The target is the bacterial citrate lyase acyl carrier protein.

Target sequence: MKITKTGEAGREEKGDIYVKIEPASEGTGLKIDLTSSVERLYGERIRQTILDVLEEFGVEDAHVTAIDHGALDFVIRARVEAVLTYYSREEVSI

Starting minibinder sequence: GRRREPVYTYEFPLYQDRATGHRVMIALHLYRDGSMKIARRITDADGNLLEEQDITQEEARRLAAQ

Predicted starting complex, target first:
Amino acid sequence: MKITKTGEAGREEKGDIYVKIEPASEGTGLKIDLTSSVERLYGERIRQTILDVLEEFGVEDAHVTAIDHGALDFVIRARVEAVLTYYSREEVSI
Amino acid sequence: GRRREPVYTYEFPLYQDRATGHRVMIALHLYRDGSMKIARRITDADGNLLEEQDITQEEARRLAAQ
């Protein structure tokens, strides 16, 4: 899956995660810039959860900005999937 | 009245009730304004909706940890 348009989901609220996914040049790979209120303890898990969803959807090149305030794993997955799904529908209409 | 529809619904499975065959899960309804509703959802074995009840994120965390 090629990301051709920036998409966003979520909120910077307690128990939620804001996710933005932007296009990146071919060959860049996946870059994740994470800010989290629980980063020291859970930052690697949060990054891996985001990577898992991107890989499942076949995203090869993208820049992800994520701002987490203690979101549960399935909240993170839900928000990332929503960006990718919403973005796919918008790309079709482009 | 009319219910607003989520733009995306994510389902997190929890378990299947041994006695009834019913499936229990957490459903996350995501809305256009960025809001989120979390529910405990129960279906029969064929996926037909039987029950859905709004729960807090803390309740969802507890259920998912089991």

All structures and outcomes described here came from computation, and none was measured in an experiment.

## Round 1: Y10F/D33E/R61L

In the starting binder, Y10 lay against the target's F74, R77, A78 and E81, D33 formed a salt bridge and a backbone hydrogen bond with target R11, and R61 touched target L72. Under Y10F/D33E/R61L, predicted binding was far worse, so the starting design remained the template, the best design so far. The variant could not be placed reliably on the target, and the loss could not be traced to any one edit.

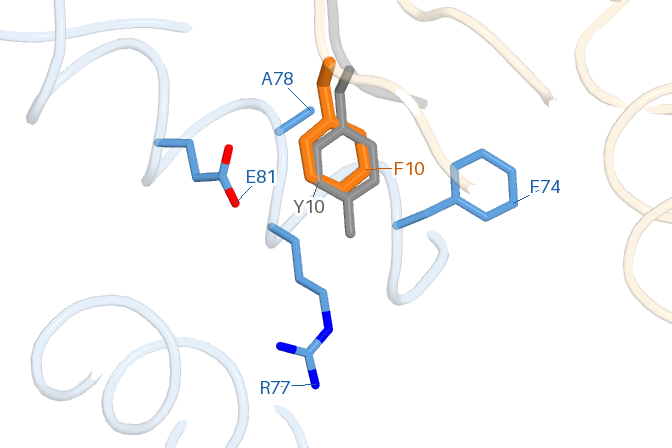
Y10F near target F74, R77, A78 and E81, with the old side chain in gray, the new one in orange and target residues in blue. Throughout, dashed lines are the polar contacts of just the one model drawn; a bond that most other predictions lack is treated as absent in the text.

## Round 2: Y10W

Y10W alone enlarged the first-strand ring that rested on the target helix from F74 to E81. Relative to the template, it was predicted to bind far more weakly and was dropped. No convincing complex emerged, possibly because an indole was too bulky for the space that tyrosine occupied.

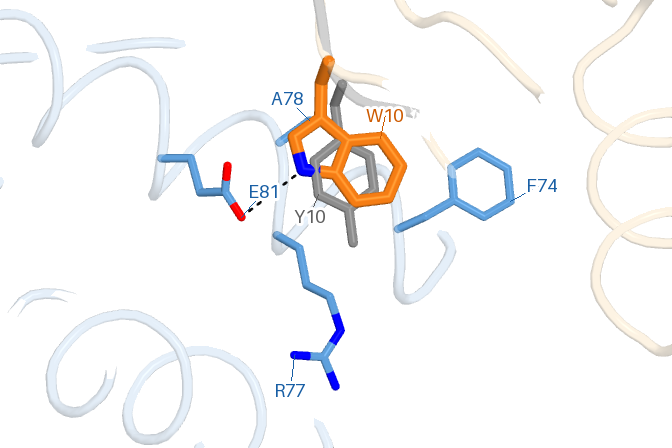
Y10W beside target F74, R77, A78 and E81.

## Round 3: V7I/D33E/G34K

Binder V7 touched target Y86, D33 paired with target R11, and the backbone of G34 hydrogen-bonded to target R11 and R79. Where V7I/D33E/G34K was made, modelled affinity slipped, and the template stood.

I7 still met target Y86. K34 kept the backbone bonds, gained a salt bridge to target E8 and leaned on target G10 and R11, but E33 made no lasting contact. Losing the aspartate's hold on R11 may have outweighed what the lysine added.

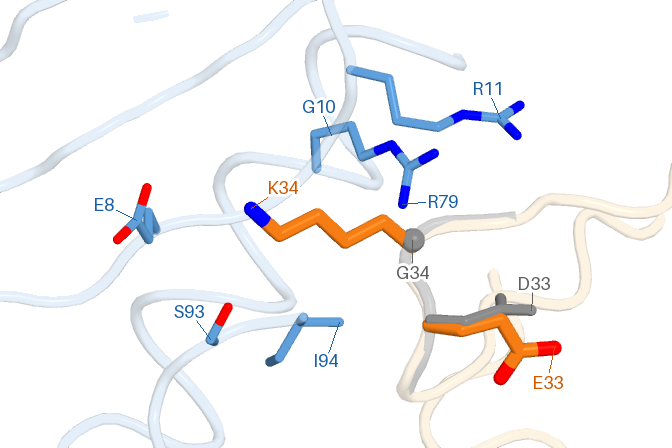
G34K and D33E, with target residues including E8, G10, R11 and R79.

## Round 4: L28F/L30F/Q57E

On the binder's second strand, L28 covered target F74, V75 and A78, while L30 covered target A78 and R79. Q57, in the binder's helix, hydrogen-bonded to the backbone of target G15 and touched target L72. The L28F/L30F/Q57E variant was predicted to lose much of its affinity and was set aside. It had no dependable bound structure; the larger rings may have crowded the target helix.

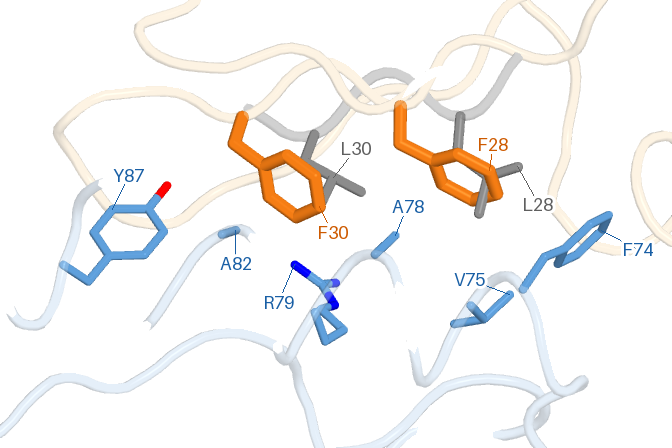
L28F and L30F facing target F74, V75, A78, R79 and A82.

## Round 5: L28H/L30I/M36L

The same two leucines were edited along with binder M36, which contacted target V75 from the third strand. In the predictions, L28H/L30I/M36L amounted to a large setback and was not kept. The binding geometry was uncertain. A polar histidine could have suited the greasy patch poorly, although the other edits also changed the shape of the binder's surface.

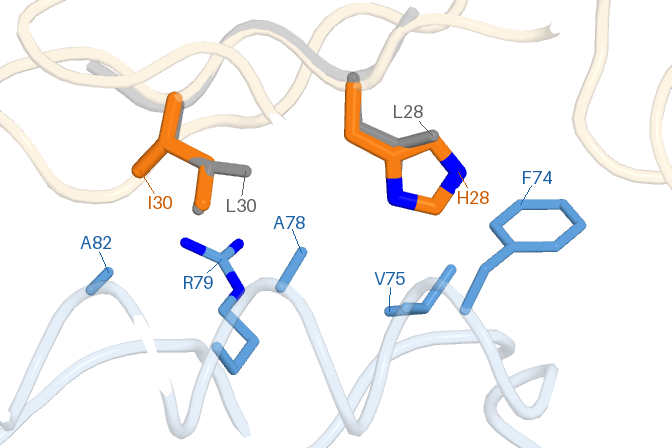
L28H and L30I laid onto the template's pose, near target F74, V75, A78 and R79.

## Round 6: R32Y/D33N/Q57N

In the binder's loop, R32 hydrogen-bonded to target Y86 and D33 paired with target R11, while Q57 reached target G15 from the helix. Much weaker binding was computed for R32Y/D33N/Q57N, leaving the template unchanged.

Y32 only grazed target Y87 and the target's C-terminal tail. N33 retained the backbone bond to R11 but, being neutral, lost the salt bridge, and the shorter N57 scarcely reached G15. These polar losses probably added up.

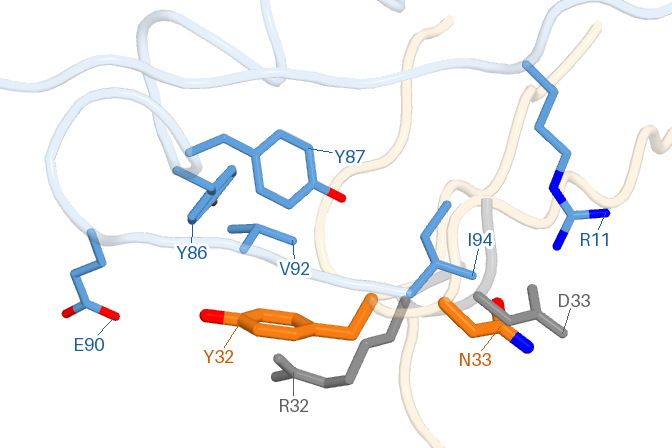
R32Y and D33N, with target residues including R11, Y86, Y87 and V92.

## Round 7: G34W

G34W put a large ring on the binder's third strand, where glycine had offered only backbone hydrogen bonds to target R11 and R79. Under this edit, predicted binding was better, and the variant became the template.

W34 settled against target E8, A9 and Y18 and hydrogen-bonded to the E8 backbone. Its own backbone kept the bond to R79 but lost that to R11. The gain likely came from covering target strand surface that glycine could not reach.

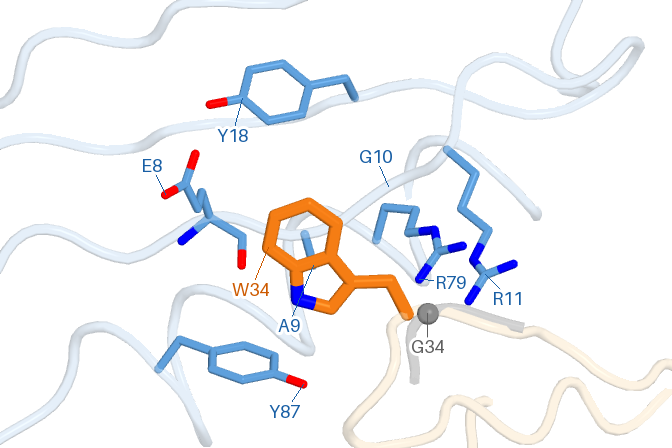
G34W among target E8, A9, R11, Y18 and R79.

## Round 8: V7L/F12L/W34G

V7L/F12L/W34G changed the binder residues touching target Y86 and F74, respectively, and removed the new ring from target E8, A9 and Y18. Relative to the template, it was expected to bind worse, so W34 stayed.

L7 touched target Y86 and Y87, L12 still met target F74, and G34 returned to its original backbone bonds. Since both leucines maintained contact, the missing tryptophan was the likeliest cause.

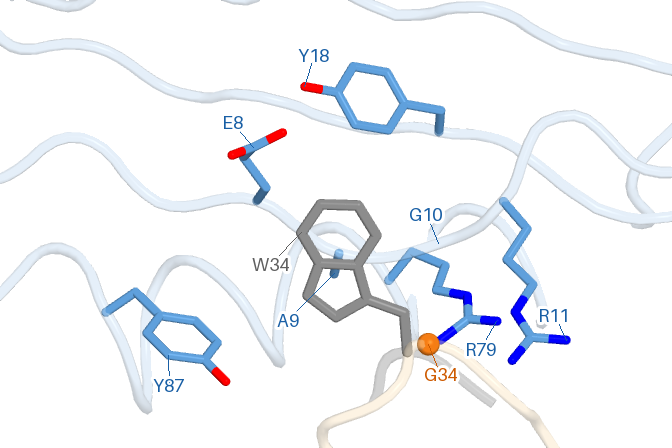
W34G near target E8, A9, R11, Y18 and R79.

## Round 9: Y10W

Y10W was now made in the template carrying W34, where Y10 still lay on target F74, R77, A78 and E81. With this edit, computed affinity fell steeply, and it was discarded. As in round 2, no reliable complex formed, suggesting that the added contacts at position 34 could not offset a poor fit here.

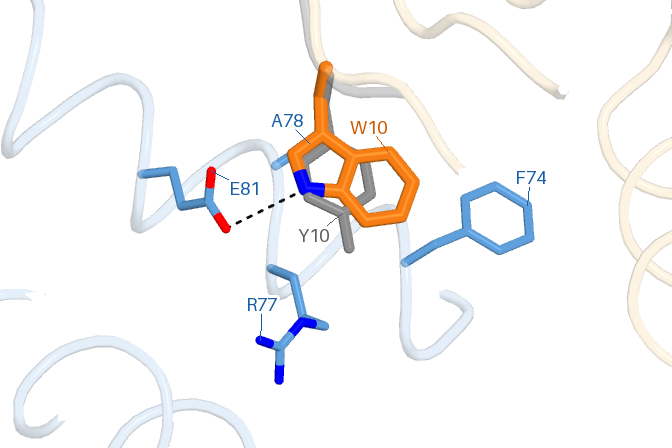
Y10W alongside target F74, R77, A78 and E81.

## Round 10: L28Q/Q57A/A60Y

Binder L28 sat on target F74, V75 and A78, Q57 bonded to the backbone of target G15, and A60 met target F74 from the binder's helix. The L28Q/Q57A/A60Y variant was predicted to lose a great deal of affinity and went no further. Its placement was unresolved. Added polarity at 28, a lost hydrogen bond at 57 and crowding at 60 were all plausible causes.

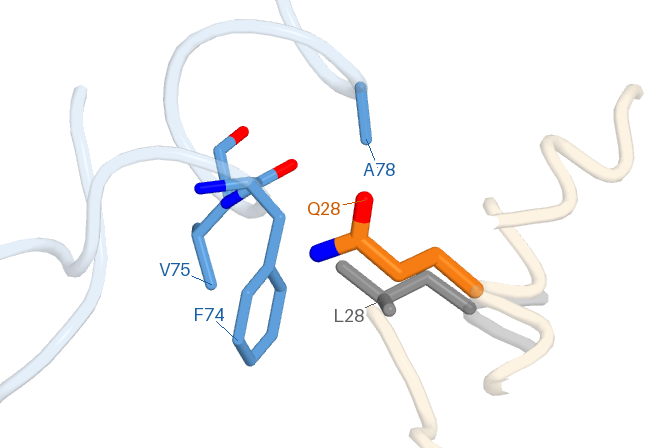
L28Q superimposed on the template's pose, with target F74, V75 and A78.

## Round 11: Y31T

Y31T replaced a second-strand binder tyrosine that only brushed target Y87. The predicted result was a major setback, and the template kept Y31. The variant found no trustworthy position on the target, which so faint a contact did not explain. The ring may instead have supported the binder's own fold.

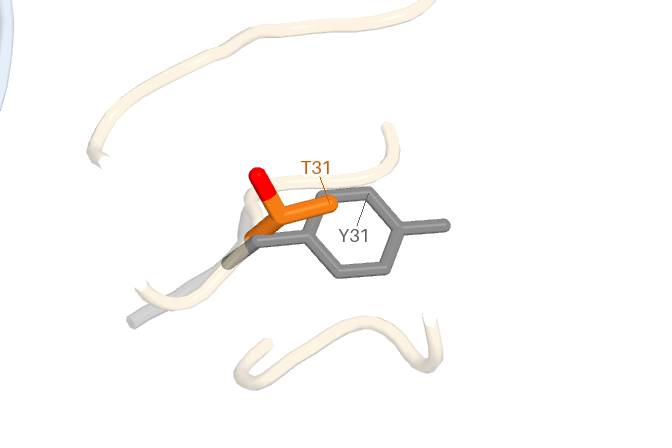
Y31T, with no target residue close enough to be drawn.

## Round 12: L28K

L28K brought a charge to the binder position facing target F74, V75 and A78. Far weaker binding was computed, and leucine was retained. Although no bound arrangement could be trusted, this round isolated position 28. Burying a charged amine against nonpolar side chains is costly, which probably contributed.

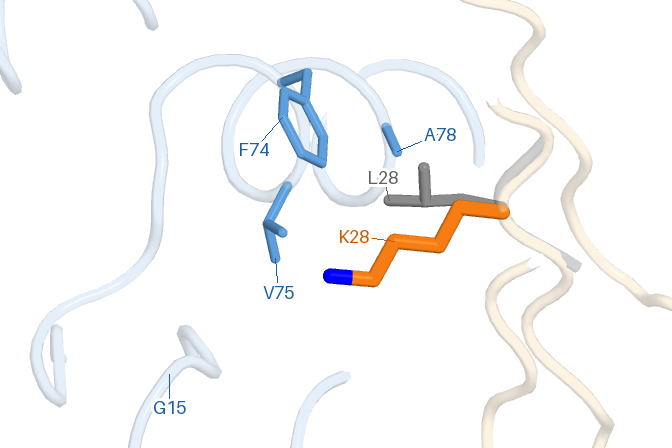
L28K laid onto the template's pose, near target G15, F74, V75 and A78.

## Round 13: L28F/W34G/Q57E

These edits altered the binder's contacts with the target's F74 patch (L28), its E8, A9 and Y18 surface (W34), and its G15 (Q57). Under L28F/W34G/Q57E, modelled binding was far worse, and the template held. There was no credible complex to inspect. Glycine at 34 had allowed one before, so suspicion fell on L28F or Q57E, both shared with round 4.

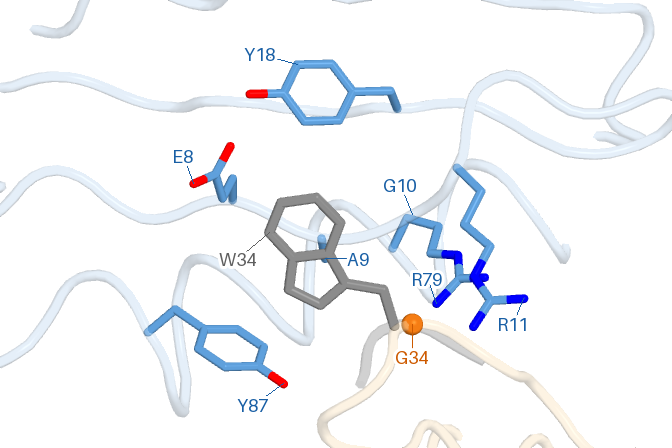
W34G with target E8, A9, Y18 and R79.

## Round 14: F12L/L30M/W34T

Binder F12 touched target F74, L30 lay on target A78 and R79, and W34 covered target E8, A9 and Y18. Relative to the template, F12L/L30M/W34T was predicted to bind better, and all three edits were carried forward.

L12 stayed on F74, though binder Y10 lost its contact there. M30 kept the leucine's partners and also reached target A82. T34 nestled against target A9, G10 and Y87, hydrogen-bonded to the G10 backbone and preserved its backbone bond to R79. A flexible methionine and a compact threonine may together have allowed a closer fit, but no edit was tested alone.

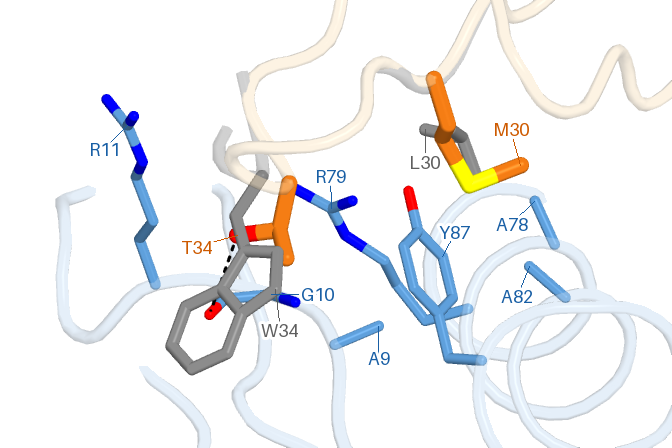
W34T and L30M among target A9, G10, A78, R79, A82 and Y87.

## Round 15: M30E

M30E placed an acid where the binder's methionine lay across target A78, R79 and A82. Where this edit was made, predicted affinity dropped sharply, so M30 remained.

E30 formed a salt bridge with R79 but no longer reached A82. Binder T34 traded target A9 and Y87 for R11, and binder Y31 lost its backbone bond to Y87. The new charge pair apparently could not repay the lost contacts and the cost of stripping water from a carboxylate.

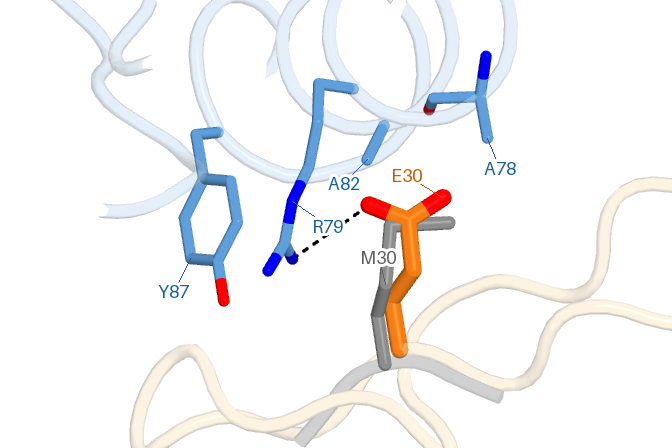
M30E beside target A78, R79, A82 and Y87.

## Round 16: L12A/M30Q/S35K

Binder L12 touched target F74, M30 spanned target A78, R79 and A82, and S35 on the third strand skimmed target R11 and R79. The L12A/M30Q/S35K variant was expected to lose affinity and was not adopted.

A12 fell out of contact, although binder Y10 and I38 now met F74. Q30 hydrogen-bonded to R79 and the A78 backbone. K35 leaned on R11, which lost its salt bridge to binder D33. The new interactions seemingly did not replace that bridge and the nonpolar packing at 12 and 30.

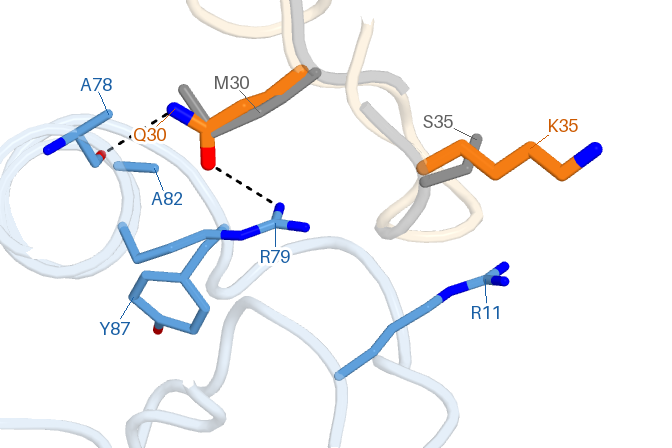
M30Q and S35K near target R11, A78, R79 and A82.

## Round 17: Y8W

On the binder's first strand, Y8 hydrogen-bonded to target E81 and rested against E81, A82 and T85. Y8W came out as a predicted setback, and tyrosine stayed. W8 still touched A82 and T85 but lost E81, while binder Y31 and T34 lost their hold on target Y87. The larger ring probably gave up a well-placed hydroxyl and disturbed nearby packing.

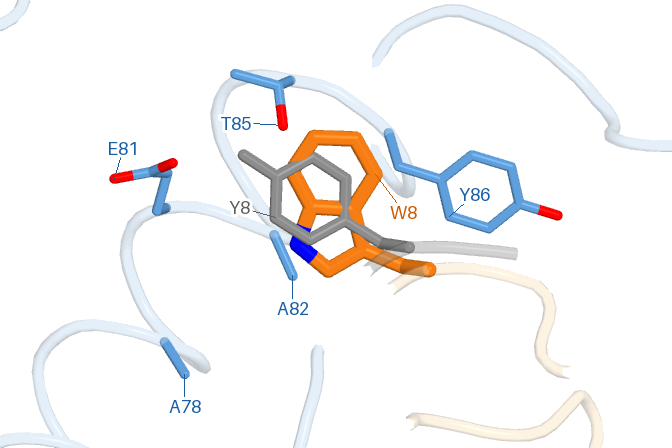
Y8W against target E81, A82, T85 and Y86.

## Round 18: Y8E

Y8E exchanged the same binder tyrosine, with its contacts to target E81, A82 and T85, for an acid. Much weaker binding was computed, and the template was kept. No well-defined complex resulted. The edit likely removed the ring's packing while setting a negative charge beside E81.

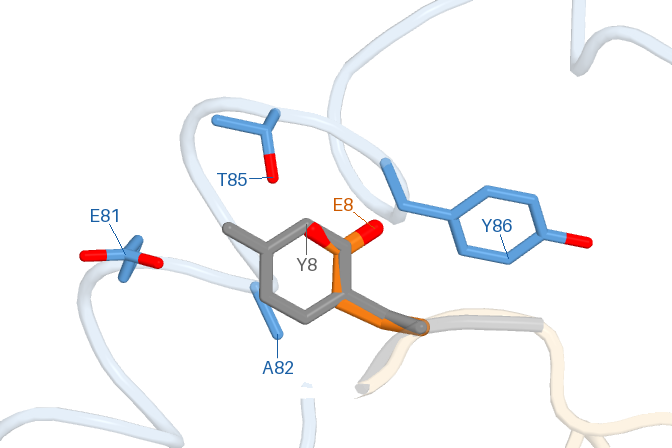
Y8E overlaid on the template's pose, with target E81, A82, T85 and Y86.

## What the target wants from a binder

The best design came from round 14. It differed from the start by F12L/L30M/G34T and was predicted to bind far better, with a confidently modelled interface.

Final sequence: GRRREPVYTYELPLYQDRATGHRVMIALHMYRDTSMKIARRITDADGNLLEEQDITQEEARRLAAQ

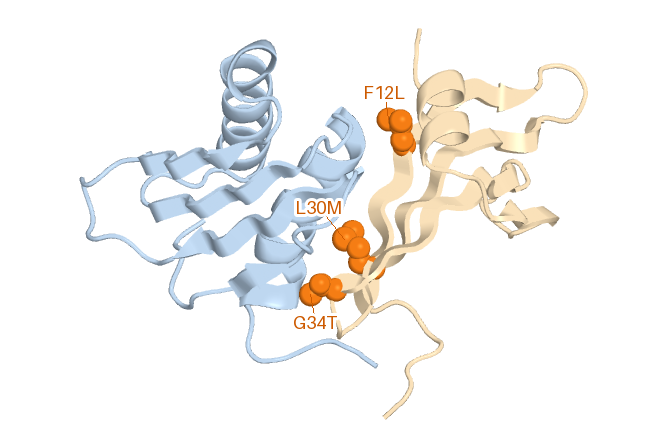
The final complex, with the target in pale blue, the binder in pale orange and side chains that differ from the start as orange spheres.

The predictions favored a largely nonpolar binder sheet laid along the target helix from F74 to Y87. Binder L12, I26, L28, A60 and A64 surrounded target F74, while M30 and M36 extended the packing over V75, A78, R79 and A82. Tyrosine was preferred at binder position 8, where it bonded to target E81, and at 10 and 31, although the contacts did not explain the need for a ring at 31.

Around this core, the favored designs kept D33 paired with target R11 and Q57 bonded to the target G15 backbone, though neither was edited alone. Position 34 accepted tryptophan or, alongside F12L/L30M, threonine. Both added packing and a hydrogen bond to the target backbone while keeping the backbone bond to target R79.

The predictions argued against tryptophan at 8 or 10, glutamate at 8 or 30, lysine at 28 and threonine at 31. They favored close nonpolar packing along the helix over added charge there, even when that charge made a salt bridge.